# Editing a minibinder against glycerophosphodiester phosphodiesterase

Target, the Thermococcus glycerophosphodiester phosphodiesterase: MKQPLGRLVPTVEEVLRSFQDVLLNADVKEIEAVEGTLKLVERRGVLENTVFSAENPDIVKAIMRECPECKVGFSIVGYSSVFWIPRLRGMGSIHVPIDAVSYIGYRPLVILLRTLRRRGLKVYLWNYRMNELAWVPRLLPLADAVISDDPARLRKGFYV

Starting binder, 64 residues: MKSFSNVPLLIQLDIYADSIEVKIYAFGGRLIFSATVKNFEEAEKIIDEAIEFVKKNPDKFKLN

Predicted starting complex, target first:
Amino acid sequence: MKQPLGRLVPTVEEVLRSFQDVLLNADVKEIEAVEGTLKLVERRGVLENTVFSAENPDIVKAIMRECPECKVGFSIVGYSSVFWIPRLRGMGSIHVPIDAVSYIGYRPLVILLRTLRRRGLKVYLWNYRMNELAWVPRLLPLADAVISDDPARLRKGFYV
Amino acid sequence: MKSFSNVPLLIQLDIYADSIEVKIYAFGGRLIFSATVKNFEEAEKIIDEAIEFVKKNPDKFKLN
Repeated sequence: MKQPLGRLVPTVEEVLRSFQDVLLNADVKEIEAVEGTLKLVERRGVLENTVFSAENPDIVKAIMRECPECKVGFSIVGYSSVFWIPRLRGMGSIHVPIDAVSYIGYRPLVILLRTLRRRGLKVYLWNYRMNELAWVPRLLPLADAVISDDPARLRKGFYV
Repeated sequence: MKSFSNVPLLIQLDIYADSIEVKIYAFGGRLIFSATVKNFEEAEKIIDEAIEFVKKNPDKFKLN
């Protein structure tokens, strides 16, 4: 009764209703690609439908400098990533892998997520190897969304 | 581009200096296309084709 299912397991449908008709997630992997990516988004007029992300803090800074109105997030890929969070003023989100449970443990991860949200950052969870069904229900209350490769399977898992 | 609510398209771009990995997901999370292309022009063509396909086939992309 307390938690709406949509907040526990945001779906592609829920995300698309927040943006017009299309959601573009532009993950910029190399600094040389920043200019071209920004030109694409400007030329296509899809800024309101685009979330940028990068794991390299120099890329995040470049996007924020060149496009202050862009929605840009920083991706956590290791311990050194946490060092950069207070140095990246203006970013709106932190992208945190659920796989971090395997590396730092559940309780430290909970503390990290709570700390990020207290500082006003949106927290997006993502996964490349961890079993989403095992961990998303426990972590989702500490997050604003989950980026999933198979949202339909994730939704069904909550009803099993 | 005009709003076409009920067109459930998620476009993931992983953008490198000399290549772009494109993944396009239909409503409900089903992957409908995946490719690596060399530049933004090719990526844009794929995105436009996917958008057009969904617009022409709305019944195929309904959430169950």

The site centred on a target strand. Binder residues 9 to 15 ran alongside it, forming backbone hydrogen bonds with target L23, N25, D27 and K29. On the binder's helix, F40 lay against target G36, T37 and L40, while E44 and D48 formed salt bridges at the target's R43/R44 patch.

All structures and binding changes here were computed, and none was confirmed by measurement. Each trial was built on and compared with the best design so far, called the template. Residues are the binder's unless marked as the target's.

## Trial 1: V7A, P8L

Given V7A and P8L, predicted binding stayed about level, so the template was kept. In the loop before the first strand, A7 grazed target D21 as valine had. L8 reached target L16 more fully than proline, without evident benefit.

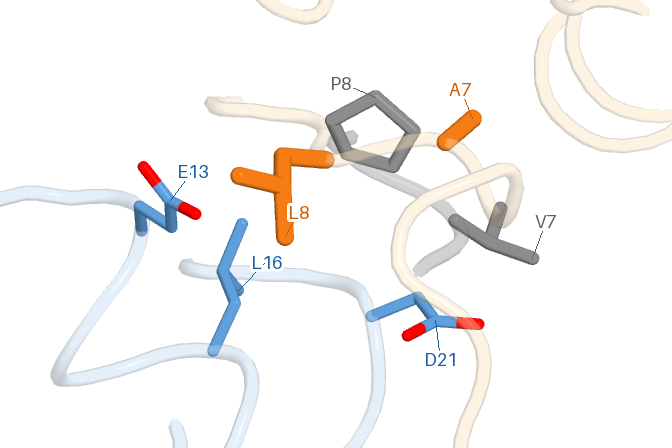
V7A and P8L with target E13, L16 and D21, old side chains in gray, new in orange and target residues in blue. Only one of the repeated predictions is pictured each time, with dashes for its possible hydrogen bonds; the description keeps to bonds found in a majority of the models.

## Trial 2: S3K, P8A

The binder received S3K and P8A, and predicted binding declined. Loop position 3 stayed free of the target. A8, which has the backbone NH that proline lacks, hydrogen-bonded to the backbone of target D21, as did L9. The added contacts did not explain the decline.

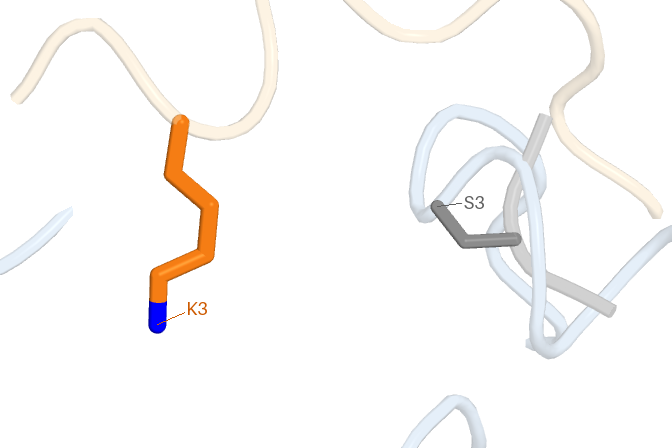
S3K, with the old binder laid onto the new pose and no target residue close enough to draw.

## Trial 3: E44Y, D48Y, L63K

Bottom line on E44Y, D48Y and L63K: poorer predicted binding. The neutral tyrosines gave up the helix's salt bridges to target R43 and R44 and lay near target V12 instead. Loop residue 63 left target R155. Lost charge pairing was a plausible cause, though no edit was isolated.

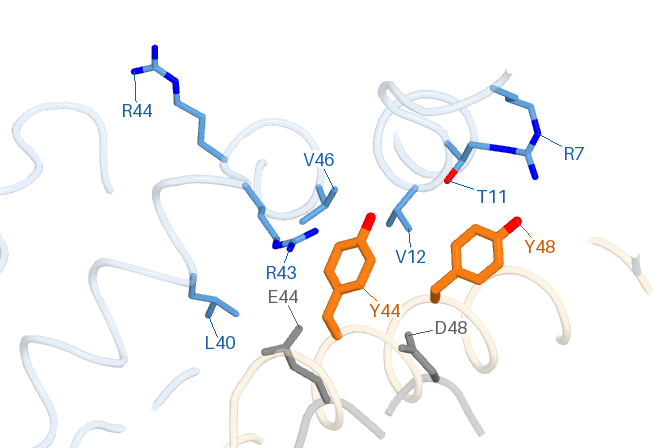
E44Y and D48Y with target V12, L40, R43 and R44.

## Trial 4: I11L, F27R, K55L

With I11L, F27R and K55L, predicted binding rose, and this design became the template. L11 kept the strand's hydrogen bonds and extended its packing from target L24 to target F19 and V22. On the helix, L55 met target L16, where lysine had lacked a steady partner. Loop residue 27 lost target E13. Broader hydrophobic contact probably helped, but the credit belonged to the set.

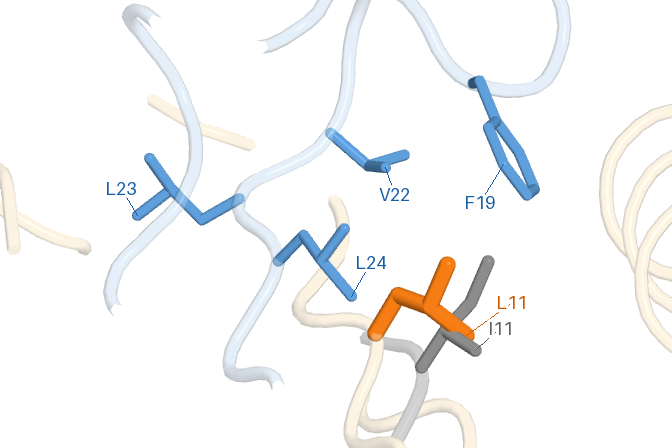
I11L with target F19, V22, L23 and L24.

## Trial 5: K2S, I51L

K2S and I51L brought no clear change in predicted binding and were not kept. Near the N-terminus, S2 gave up lysine's contacts with target L23 and N49. Helix residue 51 stayed hydrophobic and stayed on target V22, trading target S18 for target F19.

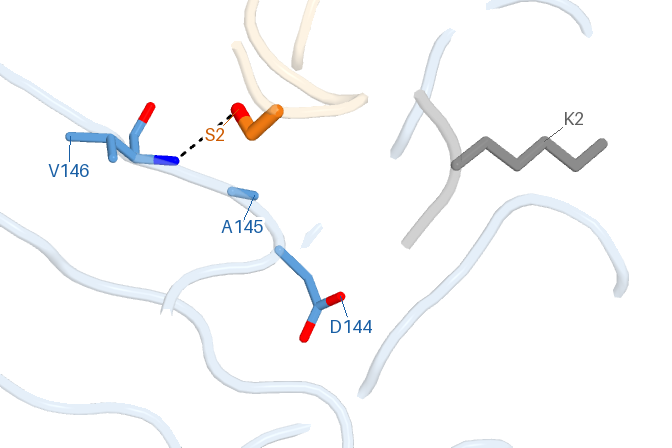
K2S with target D144, A145 and V146, the old binder laid onto the new pose.

## Trial 6: V7Y, L11P, A17P

The verdict on V7Y, L11P and A17P: much poorer predicted binding. No reliable complex emerged, so new contacts could not be read. L11 had hydrogen-bonded through its backbone to target L23 and N25, and A17 to target E30. Proline cannot donate such bonds and likely disrupted the pairing, although tyrosine at 7 may also have crowded target V22 and L23.

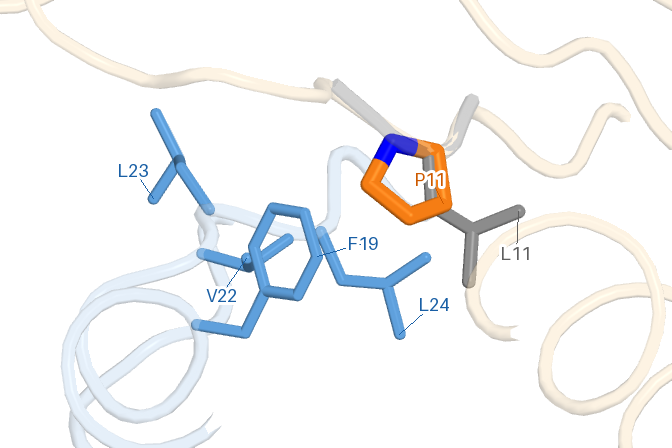
L11P with target F19, V22, L23 and L24.

## Trial 7: L9Y, E44D

Given L9Y and E44D, predicted binding dropped. Y9 on the strand and D44 on the helix kept their predecessors' partners, salt bridges included. The binder shifted, however, and L11 lost target F19 and V22, so the cost may have been indirect.

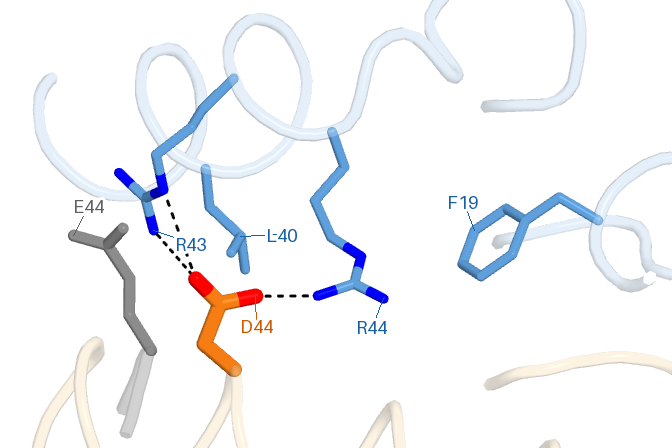
E44D with target F19, L40, R43 and R44.

## Trial 8: F4I, D14R, D48L

The edits were F4I, D14R and D48L, and the predicted outcome was a decline. On the strand, R14 replaced a like-charge approach to target D27 with a salt bridge to target D149. But loop residue 4 lost target L23 and F158, and residue 48 lost its bridge to target R44. These losses may have outweighed the better charge match.

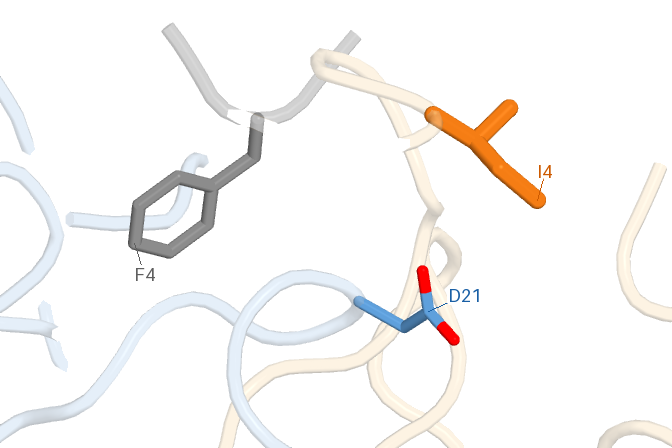
F4I with target D21, the old binder laid onto the new pose.

## Trial 9: L9R, L10I

Bottom line on L9R and L10I: far poorer predicted binding. R9 abandoned target V22 and the backbone bond to target L23, forming a salt bridge with target D149. I10 only brushed the target strand, whereas leucine had rested on target L23 and I147. Placing a charge in this hydrophobic stretch may have pulled the strand out of alignment.

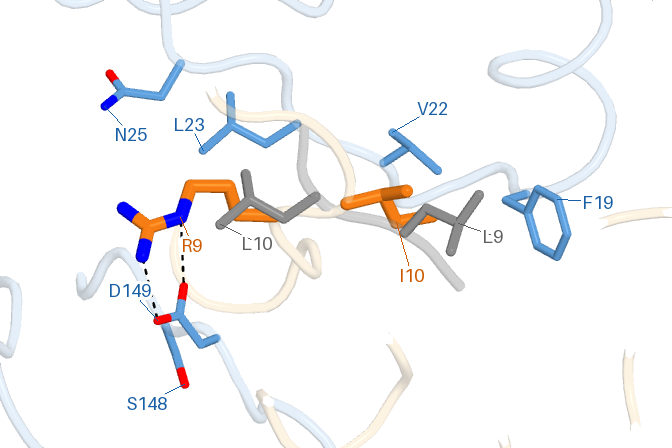
L9R and L10I with target V22, L23, N25 and D149, the old binder laid onto the new pose.

## Trial 10: A17K, G29W

With A17K and G29W, predicted binding held roughly level, and the template stood. Loop residue K17 kept the backbone bond to target E30 and lay against target E30 and E32. In the third strand, W29 reached target I147, which glycine had not. Y25 lost its hydrogen bond to target D149, perhaps offsetting the gains.

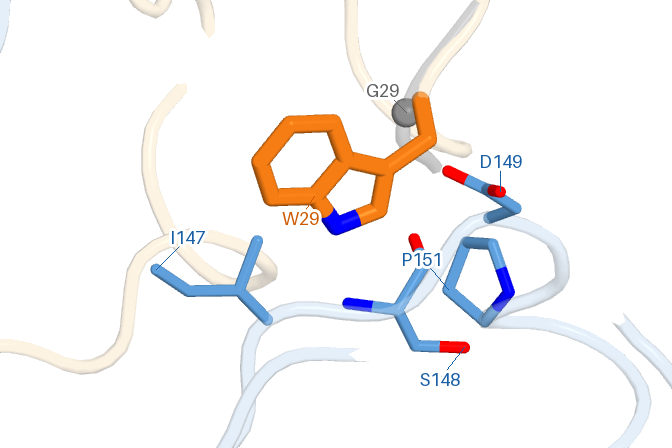
G29W with target I147, S148, D149 and P151, the old binder laid onto the new pose.

## Trial 11: Q12I, A26F, D48L

The binder took Q12I, A26F and D48L, and predicted binding declined steeply. Nonpolar I12 could not keep glutamine's hydrogen bond to target N25, and second-strand residue 26 still had no partner. L48 exchanged the bridge to target R44 for packing around target V12 and V15. That packing apparently did not replace the lost polar contacts.

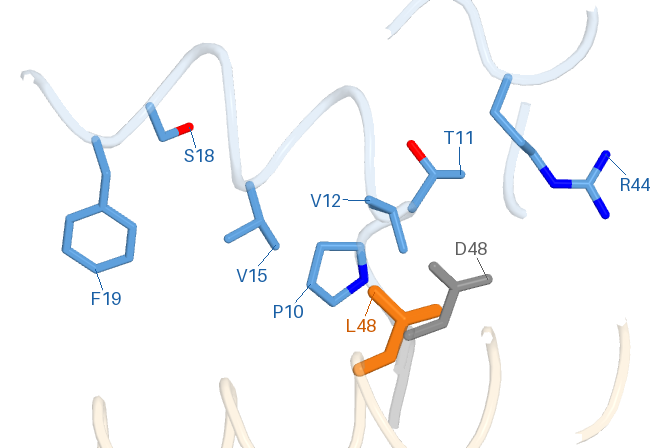
D48L with target P10, T11, V12, V15 and R44.

## Trial 12: P8L, K62R

The verdict on P8L and K62R: improved predicted binding, and both entered the template. Unlike proline, L8 lay against target D21 and, with L9, hydrogen-bonded to its backbone. D48 and I51 gained target V12, while loop residue 62 remained out of contact.

Longer backbone pairing may have helped, but it had also appeared with P8A in trial 2, and P8L had been neutral alongside V7A. Any benefit seemed to depend on the rest of the binder, and a role for K62R could not be excluded.

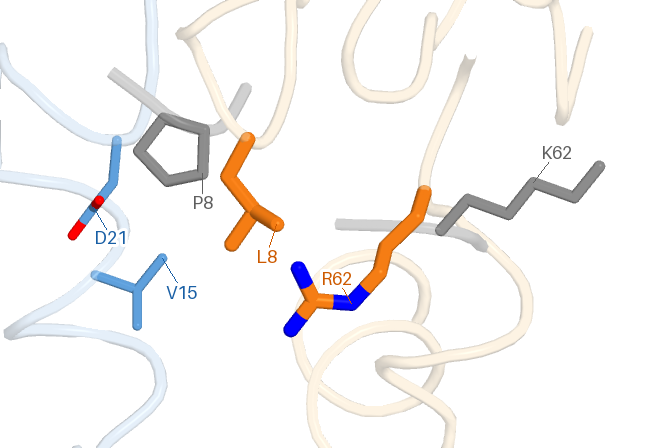
P8L and K62R with target V15 and D21.

## Trial 13: K2L, K23R

Given K2L and K23R, predicted binding stayed about level, and neither was kept. L2 removed a like-charge approach to target R117 but also lost contact with target A143. Second-strand residue 23 had no steady partner before or after.

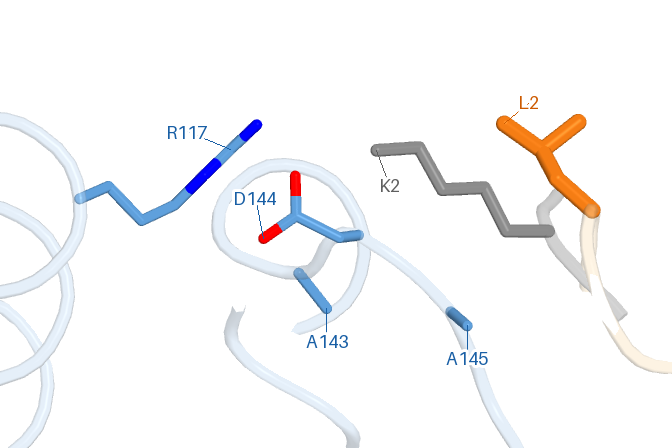
K2L with target R117, A143, D144 and A145.

## Trial 14: A17S, F40Y

A17S and F40Y produced a large decline in predicted binding. S17 kept the backbone bond to target E30 and swapped packing there for a further hydrogen bond. Y40 held target G36 and L40 but lost target T37, suggesting that the added hydroxyl fitted poorly against this helix.

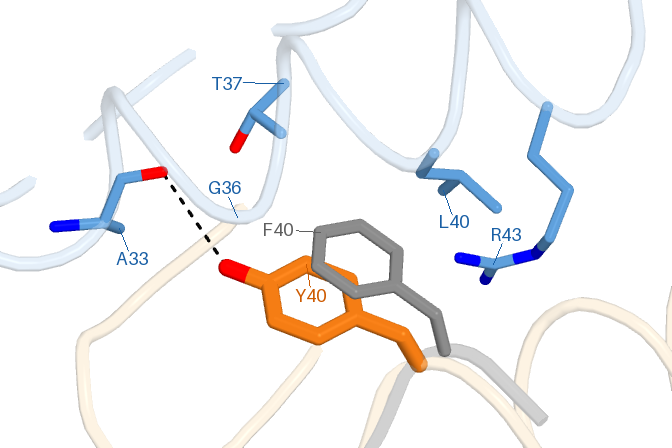
F40Y with target A33, G36, T37 and L40.

## Trial 15: A17S, S19H, F40Y

Bottom line on A17S, S19H and F40Y: much poorer predicted binding. S17 and Y40 behaved as in the previous trial, with target T37 lost again. Histidine at loop position 19, like serine, found no steady partner and offered no rescue.

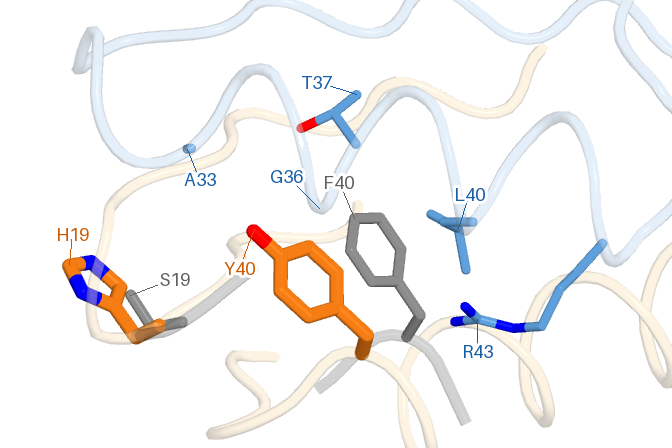
F40Y and S19H with target A33, G36, T37 and L40.

## Trial 16: L13F, F40Y

With L13F and F40Y, predicted binding dropped. The larger F13 kept leucine's strand contacts and also reached target L40, possibly compensating in part as Y40 again lost target T37. L8 and L9 lost their backbone bonds to target D21.

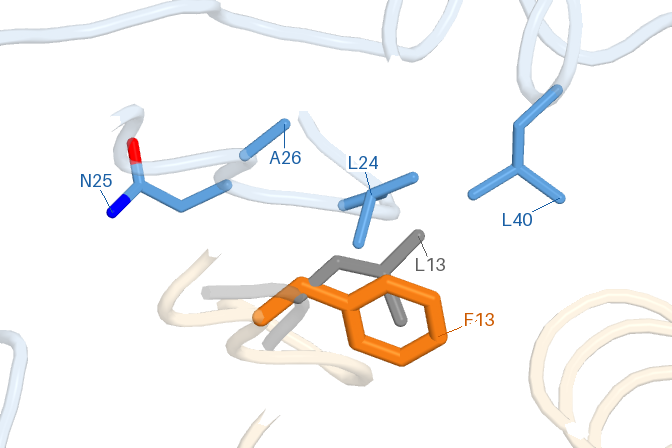
L13F with target L24, N25, A26 and L40.

## Trial 17: I15W, F40R

The edits were I15W and F40R, and the predicted outcome was a severe decline. The binder could not be placed with confidence. I15 and F40 had both rested on target T37, so a bulky indole and a charged side chain may have been incompatible with that shared surface.

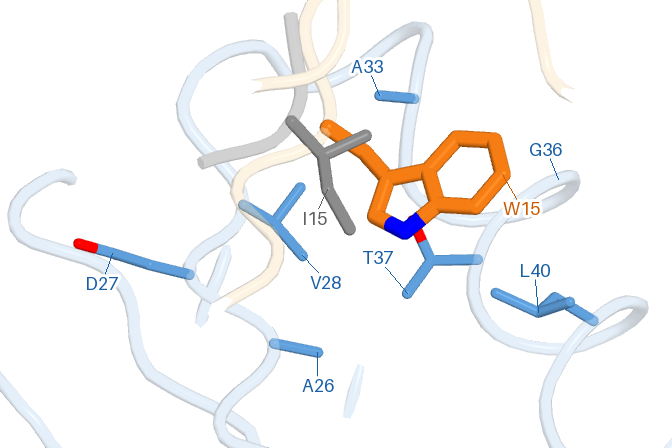
I15W with target A26, V28, A33 and T37, the variant laid onto the earlier design's pose.

## Trial 18: L11M, A17S, F40Y

The verdict on L11M, A17S and F40Y: poorer predicted binding. M11 kept its backbone bonds but lost target V22, Y40 lacked target T37, and pairing with target D21 disappeared. Adding L11M made the drop milder than in trial 14, which the contacts did not clearly explain.

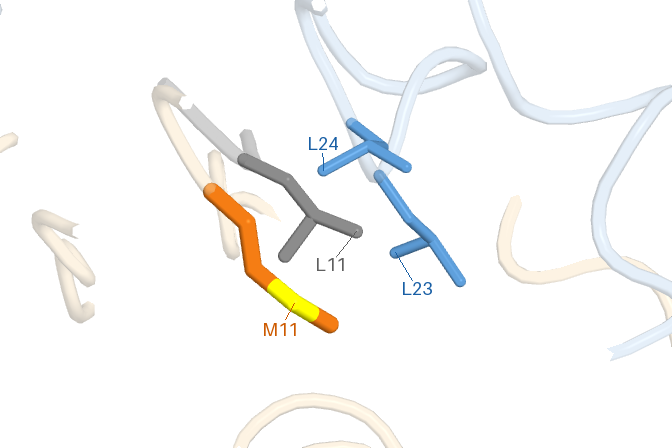
L11M with target L23 and L24, the old binder laid onto the new pose.

## Trial 19: N6K, F40Y, P58I

Given N6K, F40Y and P58I, predicted binding fell sharply. Loop positions 6 and 58 had little or no target contact before or after. Y40 hydrogen-bonded to the backbone of target A33 yet still lost target T37, so a partner for the hydroxyl seemed insufficient.

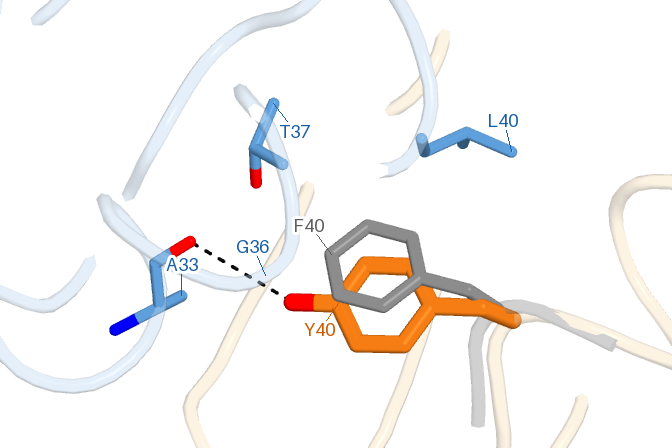
F40Y with target A33, G36, T37 and L40.

## The resulting design

The best design came from trial 12 and carried P8L, I11L, F27R, K55L and K62R, with better predicted binding than the start.

Final sequence: MKSFSNVLLLLQLDIYADSIEVKIYARGGRLIFSATVKNFEEAEKIIDEAIEFVLKNPDKFRLN

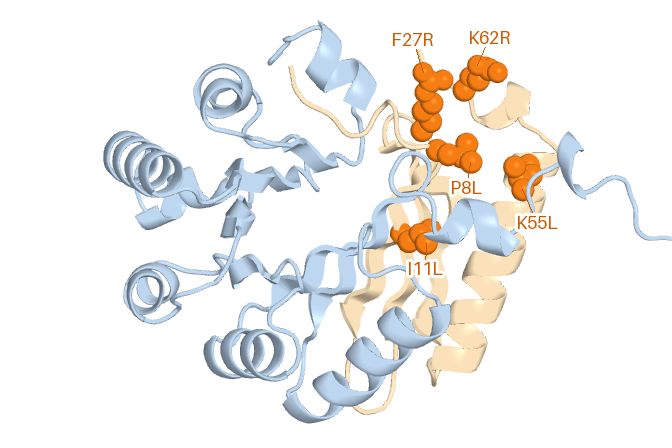
The final complex, with the target pale blue, the binder pale orange and side chains that differ from the start as orange spheres.

## What this target wants from a binder

The predictions favored backbone pairing from binder residues 8 to 15 along target D21 to K29. Aliphatic side chains suited this stretch: leucine at 8 to 11 and at 13, and isoleucine at 15. Glutamine at 12 supplied a polar partner for target N25.

On the helix, they favored phenylalanine at 40 against target G36, T37 and L40, glutamate at 44 and aspartate at 48 facing the target's R43/R44 patch, and hydrophobic residues at 51 and 55 near target V15. Position 2 appeared tolerant.

The predictions argued against proline or a new arginine within the pairing strand, and against removing the helix's acids. Every design with tyrosine or arginine at 40 fared worse, although neither edit was tried alone. New contacts seldom appeared to pay when established pairing or packing was lost.